The target is an Immunity protein 30 domain-containing protein from Cyanophyceae.

Target sequence: MSQTNWIRVLEANKLMRSRQEVIAFETALAELAKHPQTEDLPTLHLIFDDRCEQPEVMFSLLHFLESFDLQQQLQAFITVAPQLIGLAQDWARIIHTRILNDDSACRLYRELLHSINSQHPNFIRQLLEDSATRHLTELNSPGKLMKQV

Starting minibinder sequence: MKKSFNEVIDNLESFSLSEILEKMLELIYSDEVDRDDMKKFYKAMFEYIFKNPDLRREYYKLVASIDIAYDEKRSKKKDF

Predicted starting complex, target first:
């Protein structure tokens, strides 16, 4: 089965409403991981969905994406961020926060965002504002140490 | 060089869920694992869970908990 077909299996089963959907999702992810293709990164980011009933399983997709070349994964995320915010706002915030928590990723992310801000400023400002609001909410709920800086 | 970490990921079937959690948290909070080690752990756990369907839900929660602990540890390093 081709890479495109496995991505369609992920997409069809991403809500993980049953064990069958979880098994199908896991199988597709395992097959994609055998031959990682950087050109799939934008499409794979759009698999995230805040309606997913097994978010702990969805972390496996996140871990797979984070195994790709850093610049390629960041460029893909930035490219699809406007769509991703509409489909999976919570996952977009998680990804954004994890980038900020990694020094090298954060530096490269800022460079890439600066280039885009000079051409397409509105979506970047919106993402950053949502992340700042999210961080304050997470600091109140989970007790994260970031508030103590 | 990272013998304790390699013993965990190479012998996942020899440890209970709580033993994996305890060992990985000890390694994280003692700064014995880096981001590359964590990527190896996520891959090894995904493969282990995939082969052991009876354990899937609890082991995915285990991996997520360990991931959150590592990410929080890195946040503390940036508080300087």
């Amino acid at each position: 089965m081709s890479q495109t077909n496995w991505i369609r299996v992920l997409e069809a089963n991403k809500l993980m409403r049953s064990r069958q959907e979880v098994i199908a999702f896991e199988t597709a992810l395992a097959e994609l991981a055998k031959h990682p293709q950087t050109e799939d990164l934008p499409t794979l980011h759009l698999i995230f969905d805040d309606r997913c009933e097994q978010p702990e399983v969805m972390f496996s997709l996140l871990h797979f994406l984070e195994s790709f070349d850093l610049q390629q994964q960041l460029q893909a995320f930035i490219t699809v961020a406007p769509q991703l915010i509409g489909l999976a706002q919570d996952w977009a915030r998680i990804i954004h926060t994890r980038i900020l928590n990694d020094d090298s990723a954060c530096r490269l992310y800022r460079e890439l965002l600066h280039s885009i801000n000079s051409q397409h400023p509105n979506f970047i400002r919106q993402l950053l504002e949502d992340s700042a609001t999210r961080h304050l909410t997470e600091l109140n709920s989970p007790g994260k140490l970031m508030k103590q800086v | 060089m990272k013998k304790s970490f390699n013993e965990v990921i190479d012998n996942l079937e020899s440890f209970s869920l709580s033993e994996i959690l305890e060992k990985m948290l000890e390694l994280i909070y003692s700064d014995e694992v880096d981001r590359d080690d964590m990527k190896k752990f996520y891959k090894a756990m995904f493969e282990y869970i995939f082969k052991n369907p009876d354990l899937r839900r609890e082991y995915y929660k285990l991996v997520a908990s360990i991931d959150i602990a590592y990410d929080e540890k890195r946040s503390k390093k940036k508080d300087f």

All structures and binding outcomes here are computed predictions, with no measurements behind them.

We begin with the binder mutant V63L+R74N. In the starting design, our first parent, V63 grazes target H63 and R74 forms a salt bridge with target D102. Versus the parent, this mutant is predicted to be a far weaker binder. It cannot be placed reliably on the target, so there are no contacts to tell us which replacement is responsible.

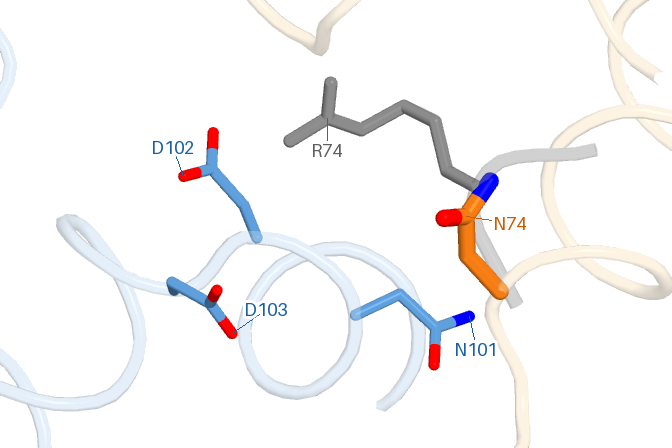
R74N, with the old side chain in gray, the new one in orange, and target N101, D102 and D103 in blue. Here and below, any dashes link polar atoms that lie close in one sampled model; the text counts only contacts that most of the models share.

Now take Y60H+K78R. Binder Y60 hydrogen-bonds to target E26 and rests against E26, E56 and V57, while binder K78 lies against target L100 and bonds to its backbone. With these replacements, the predicted verdict is improved binding. The binder shifts: H60 keeps the hydrogen bond and the contacts with target E56 and V57, and R78 bonds to target N101. A smaller polar ring may suit this acidic patch, though either replacement could account for the gain. This mutant becomes the parent.

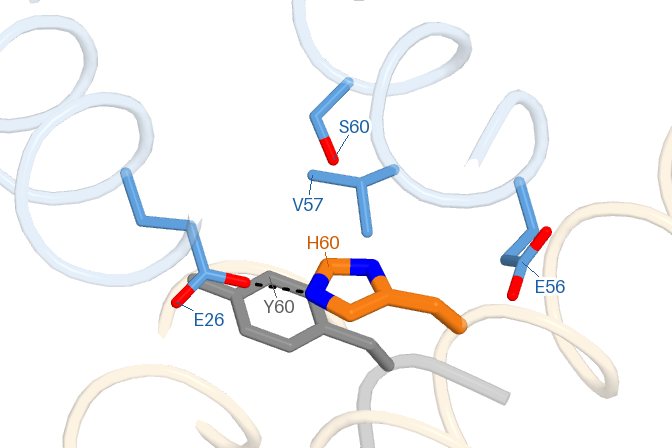
Y60H among target E26, E56, V57 and S60.

In Y59A+S75T, the original Y59 has no lasting contact with the target, and S75 only brushes target N101. The affinity prediction is a decline from the parent. In a shifted pose, T75 hydrogen-bonds to N101 and binder R57 to target Q54, but binder D71 stops packing against N101. Extra hydrogen bonds need not add up to a gain, and the tyrosine may have supported the binder's own fold.

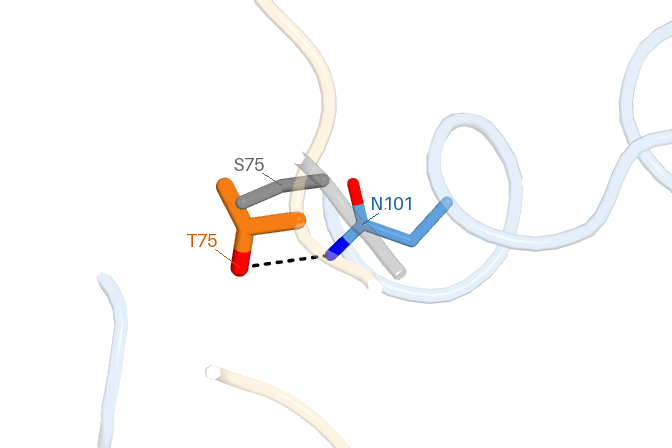
S75T beside target N101.

F46W+S75T pairs the same threonine with a change in helix 3, where binder F46 nestles against target E26, L29, A30 and S60. Compared with the parent, this mutant is predicted to bind more weakly. W46 keeps those contacts except E26, the binder moves, and its R35 comes near the like-charged target R98. The larger ring may fit less well, but T75 again bonds to target N101 as binder D71 loses its packing there, so the threonine is also suspect.

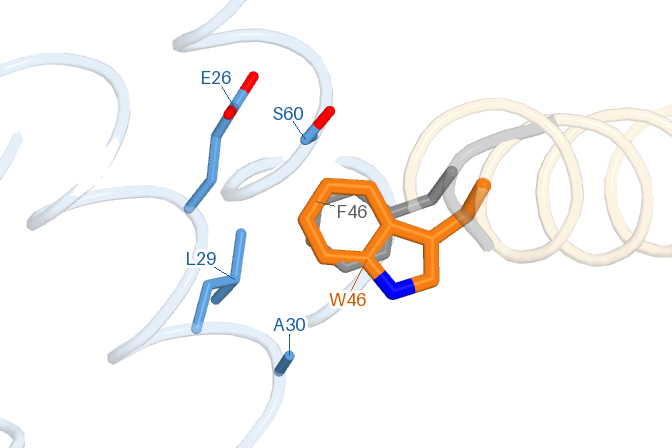
F46W with target E26, L29, A30 and S60.

Consider F50L+R74M. Binder F50 lies across target E26, T27 and A30, and binder R74 leans on target N101 while pairing with D102. If both replacements are introduced, binding is expected to improve. L50 packs only against E26 and M74 hardly reaches N101, but binder R35 and R78 gain hydrogen bonds to the backbones of target N101 and L100, respectively. The trimmed side chains may let these arginines settle in, although we cannot divide the credit. Both replacements pass into the new parent.

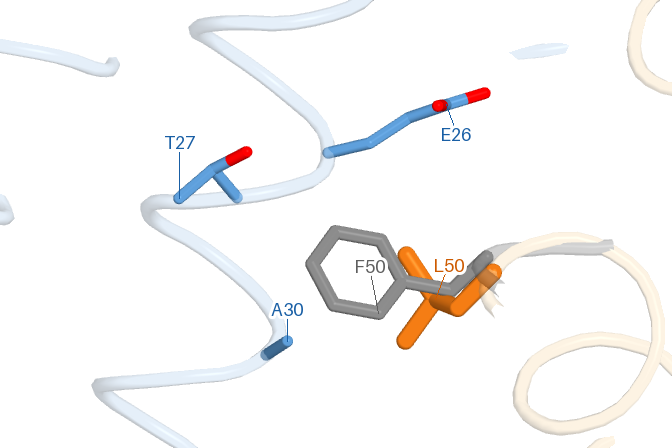
F50L with target E26, T27 and A30.

R35Q+S75T alters the serine next to target N101 and binder R35, which bonds to the N101 backbone and forms a closely packed salt bridge with target D102. Computed affinity falls below the parent's. Q35 merely skims both target residues, T75 bonds to N101, and binder R78 loses its backbone bond to target L100. Removing the positive charge is a plausible cause, but S75T has accompanied declines before.

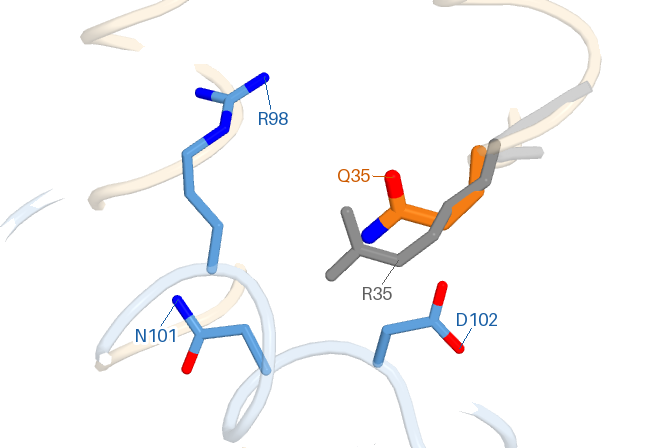
R35Q near target R98, N101 and D102.

R35Q+S65K removes that arginine again, along with binder S65, which sits against target L145. Against the parent, this mutant is predicted to be the weaker binder. Q35 scarcely meets target D102, and K65 finds no stable partner. Binder L17, L21 and K61 also lose their packing on the target's C-terminal stretch, at V149, M146 and L145. From this mutant alone, either loss could matter.

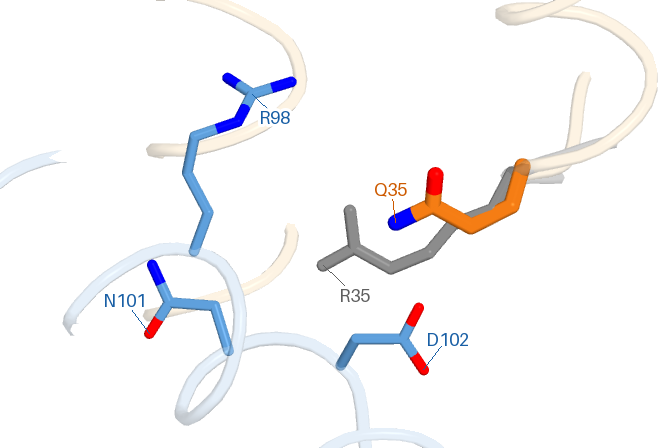
R35Q, with target R98, N101 and D102 drawn.

S30A+S65K combines the replacement beside target L145 with one at binder S30, which makes no consistent target contact. Here the predicted verdict is essentially no change, and we keep the parent. A30 stays out of the interface, K65 grazes target V149, and the same C-terminal contacts disappear. Those contacts therefore seem dispensable, which points to R35Q as the cause of the previous decline.

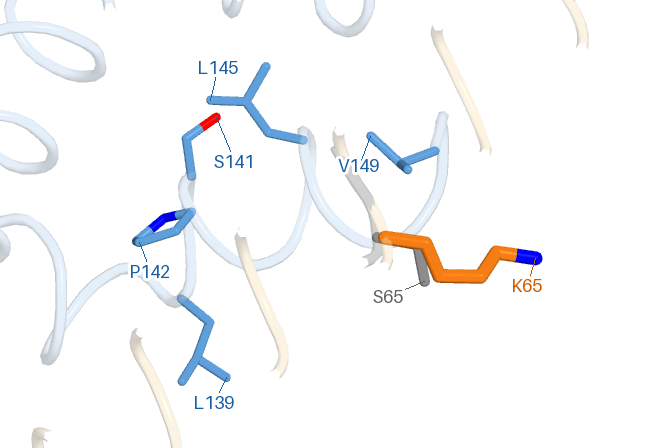
S65K with target L139, S141, P142, L145 and V149.

In L50A+M74K, the outgoing L50 packs against target E26, and M74 lightly touches target N101. The affinity prediction is a steep decline from the parent. A50 only brushes target A30, and K74 makes little contact with N101. The binder repositions, losing the bond from its K39 to the backbone of target E66. Alanine may be too small to seat helix 3, though the lysine's effect is not isolated.

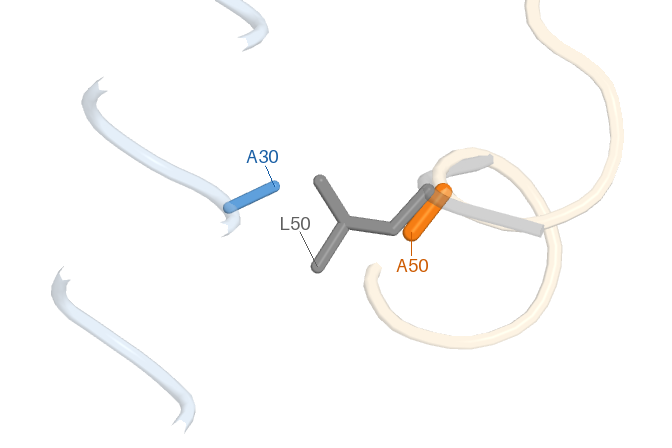
L50A near target A30, with the old binder superimposed on the new pose.

Next comes S18F+R56Y. Binder S18 just reaches target M146, while binder R56 packs and forms a salt bridge with target E26, close to the positive target R19. This mutant is expected to bind about as well as the parent, which stays. F18 has no regular partner, and Y56 only grazes R19. Losing an attraction may be offset by relieving a repulsion.

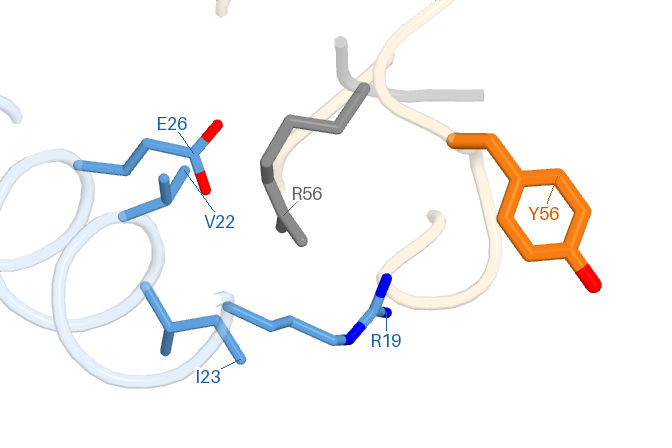
R56Y with target R19, V22, I23 and E26.

H60I+L62F changes helix 4, where H60 hydrogen-bonds to target E26 and contacts E56 and V57, and binder L62 skims target M146. If we introduce this pair, binding is predicted to be severely impaired. No dependable pose emerges. Isoleucine cannot supply the side-chain hydrogen bond shared by tyrosine and histidine, which may matter, but the bulkier F62 could also contribute.

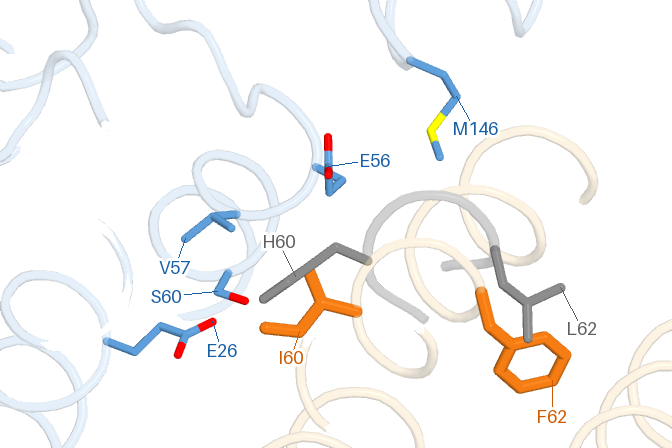
H60I+L62F with target E26, E56, V57, S60 and M146.

R35Y+I68H replaces the arginine paired with target D102 and an isoleucine tucked against target F59, L139 and N140. Modelled affinity drops far below the parent's. Y35 hydrogen-bonds to target E66 instead, binder K39 loses its bond to that residue's backbone, and H68 holds no steady contact. Giving up a salt bridge and hydrophobic packing together likely explains the size of the drop.

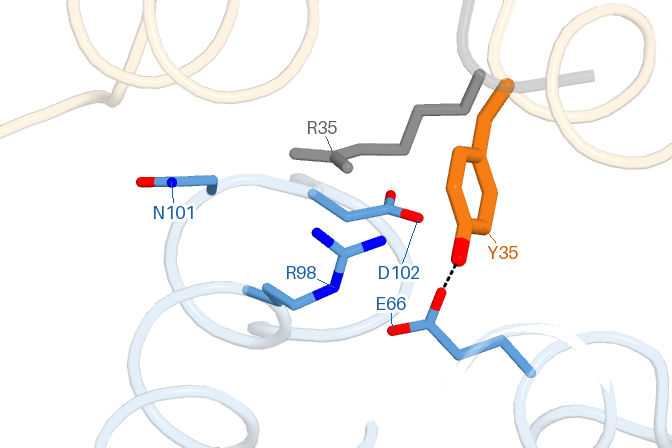
R35Y with target E66, R98, N101 and D102.

For L25K+F46Y, recall that binder F46 sits against target E26, L29, A30 and S60; binder L25 rests on target P142. Versus the parent, this is expected to be a much weaker binder. K25 disengages, and in a shifted pose Y46 contacts target S60 and H63, hydrogen-bonding to the latter. The hydroxyl may draw the ring away from the nonpolar L29 and A30, although the lysine may share the blame.

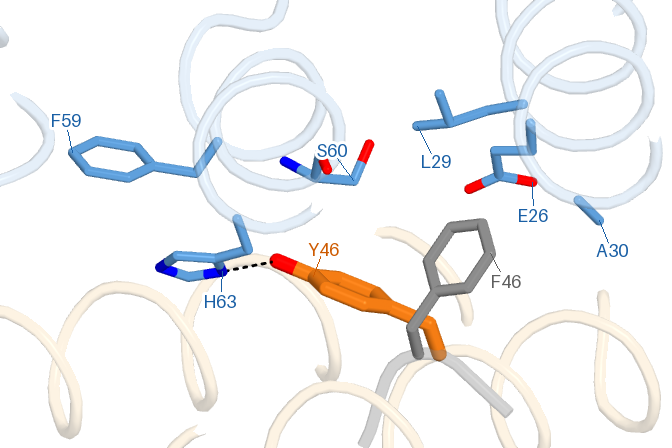
F46Y with target E26, L29, A30, F59, S60 and H63.

Turn to L21Y+K61E. Binder L21 contacts target P142 and M146, while binder K61 lies along target E56 and L145 and bonds to Q148. With both replaced, the computed verdict is little or no change in binding, so the parent stands. Y21 makes no lasting contact, and E61 still packs against E56 despite their like charges. This edge of the interface appears tolerant, and new packing of binder D67 against target H63 may compensate.

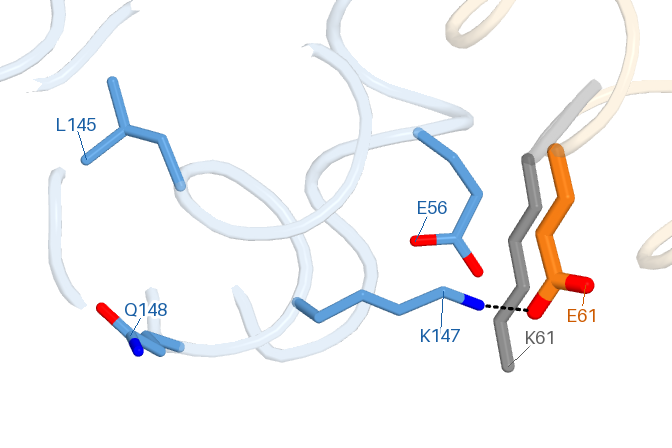
K61E with target E56, L145, K147 and Q148.

D67T+I68K changes neighbors that both touch target F59. Binder D67 also hydrogen-bonds to target H63 and pairs with R98, and binder I68 contacts target L139 and N140. The affinity prediction is a large decline from the parent. T67 packs against F59 and H63 without either polar interaction, and K68 only brushes target S141. Binder D71 takes over the R98 salt bridge as the pose shifts. As with histidine, lost nonpolar packing at position 68 is a likely contributor.

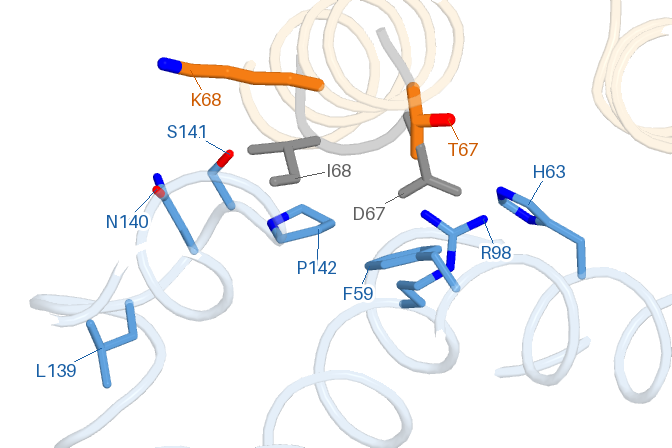
D67T+I68K with target F59, H63, R98, L139, N140, S141 and P142.

R35K+F46L exchanges the arginine at target N101 and D102 and the ring at target E26, L29, A30 and S60. Relative to the parent, this mutant is predicted to bind far more weakly. The binder moves, and K35 keeps the salt bridge but loses the backbone bond and approaches the positive target R98. L46 hardly reaches L29 and S60. Preserving charge and hydrophobicity seems insufficient when reach and shape change.

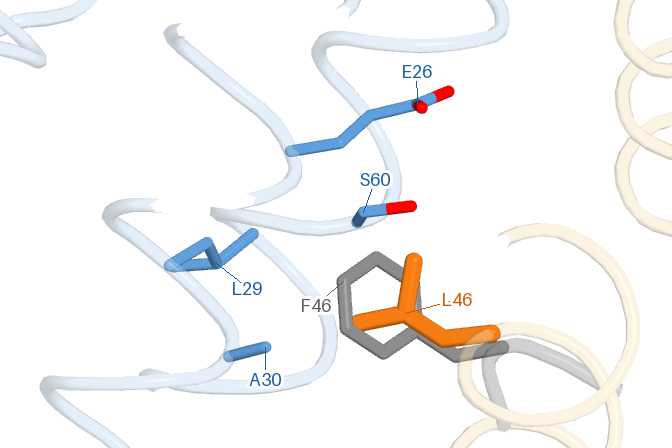
F46L with target E26, L29, A30 and S60.

F46I+R78K replaces the same ring together with binder R78, which bonds to the backbone of target L100, packs against L100 and N101, and pairs with D103. With these replacements, the predicted verdict is greatly impaired binding. There is no trustworthy pose to inspect. Because the starting design docks with lysine at position 78, the loss of F46 is the likelier cause, though this is unproven.

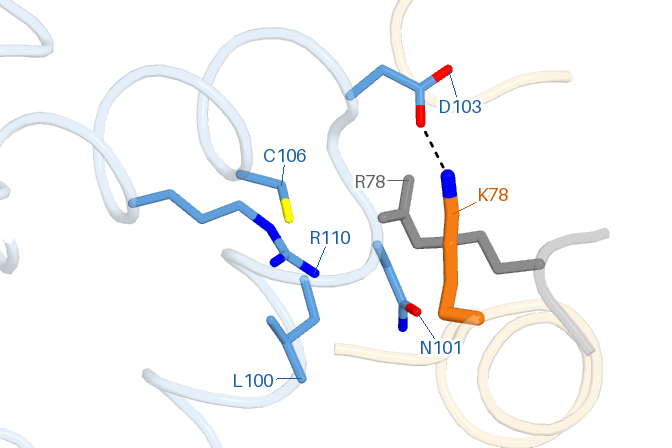
R78K with target L100, N101, D103, C106 and R110.

The best design overall carries F50L+Y60H+R74M+K78R and is predicted to bind far better than the start, with a confidently modelled interface.

Final sequence: MKKSFNEVIDNLESFSLSEILEKMLELIYSDEVDRDDMKKFYKAMFEYILKNPDLRREYHKLVASIDIAYDEKMSKKRDF

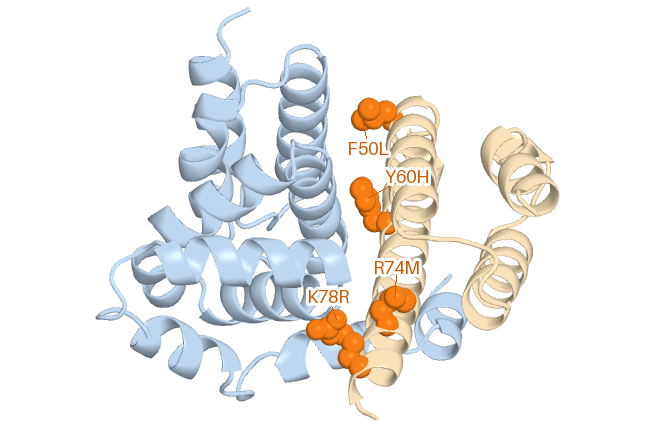
The final complex, with the target in pale blue, the binder in pale orange, and side chains that differ from the start as orange spheres.

The predictions favor an interface carried by binder helices 3 and 4, although paired replacements make each assignment an inference. For nonpolar packing, they favor phenylalanine at 46 against target L29 and A30, isoleucine at 68 against target F59 and L139, and a medium-sized leucine at 50. For polar contacts, they favor histidine at 60 bonding to target E26 and aspartate at 67 engaging target H63 and R98. Arginines at 35 and 78 suit the target's L100 to D103 stretch, reaching both its backbone and its acidic side chains, while a neutral methionine serves at binder position 74.

Binder positions 18, 21, 30, 56, 61 and 65 appear to tolerate the replacements tried. The predictions argue against resizing F46 or adding a hydroxyl to it, putting polar residues at 68, replacing R35, cutting 50 to alanine, or removing the polar contacts at 60 and 67. They also disfavor threonine at 75, whose added hydrogen bond accompanies weaker predicted binding every time.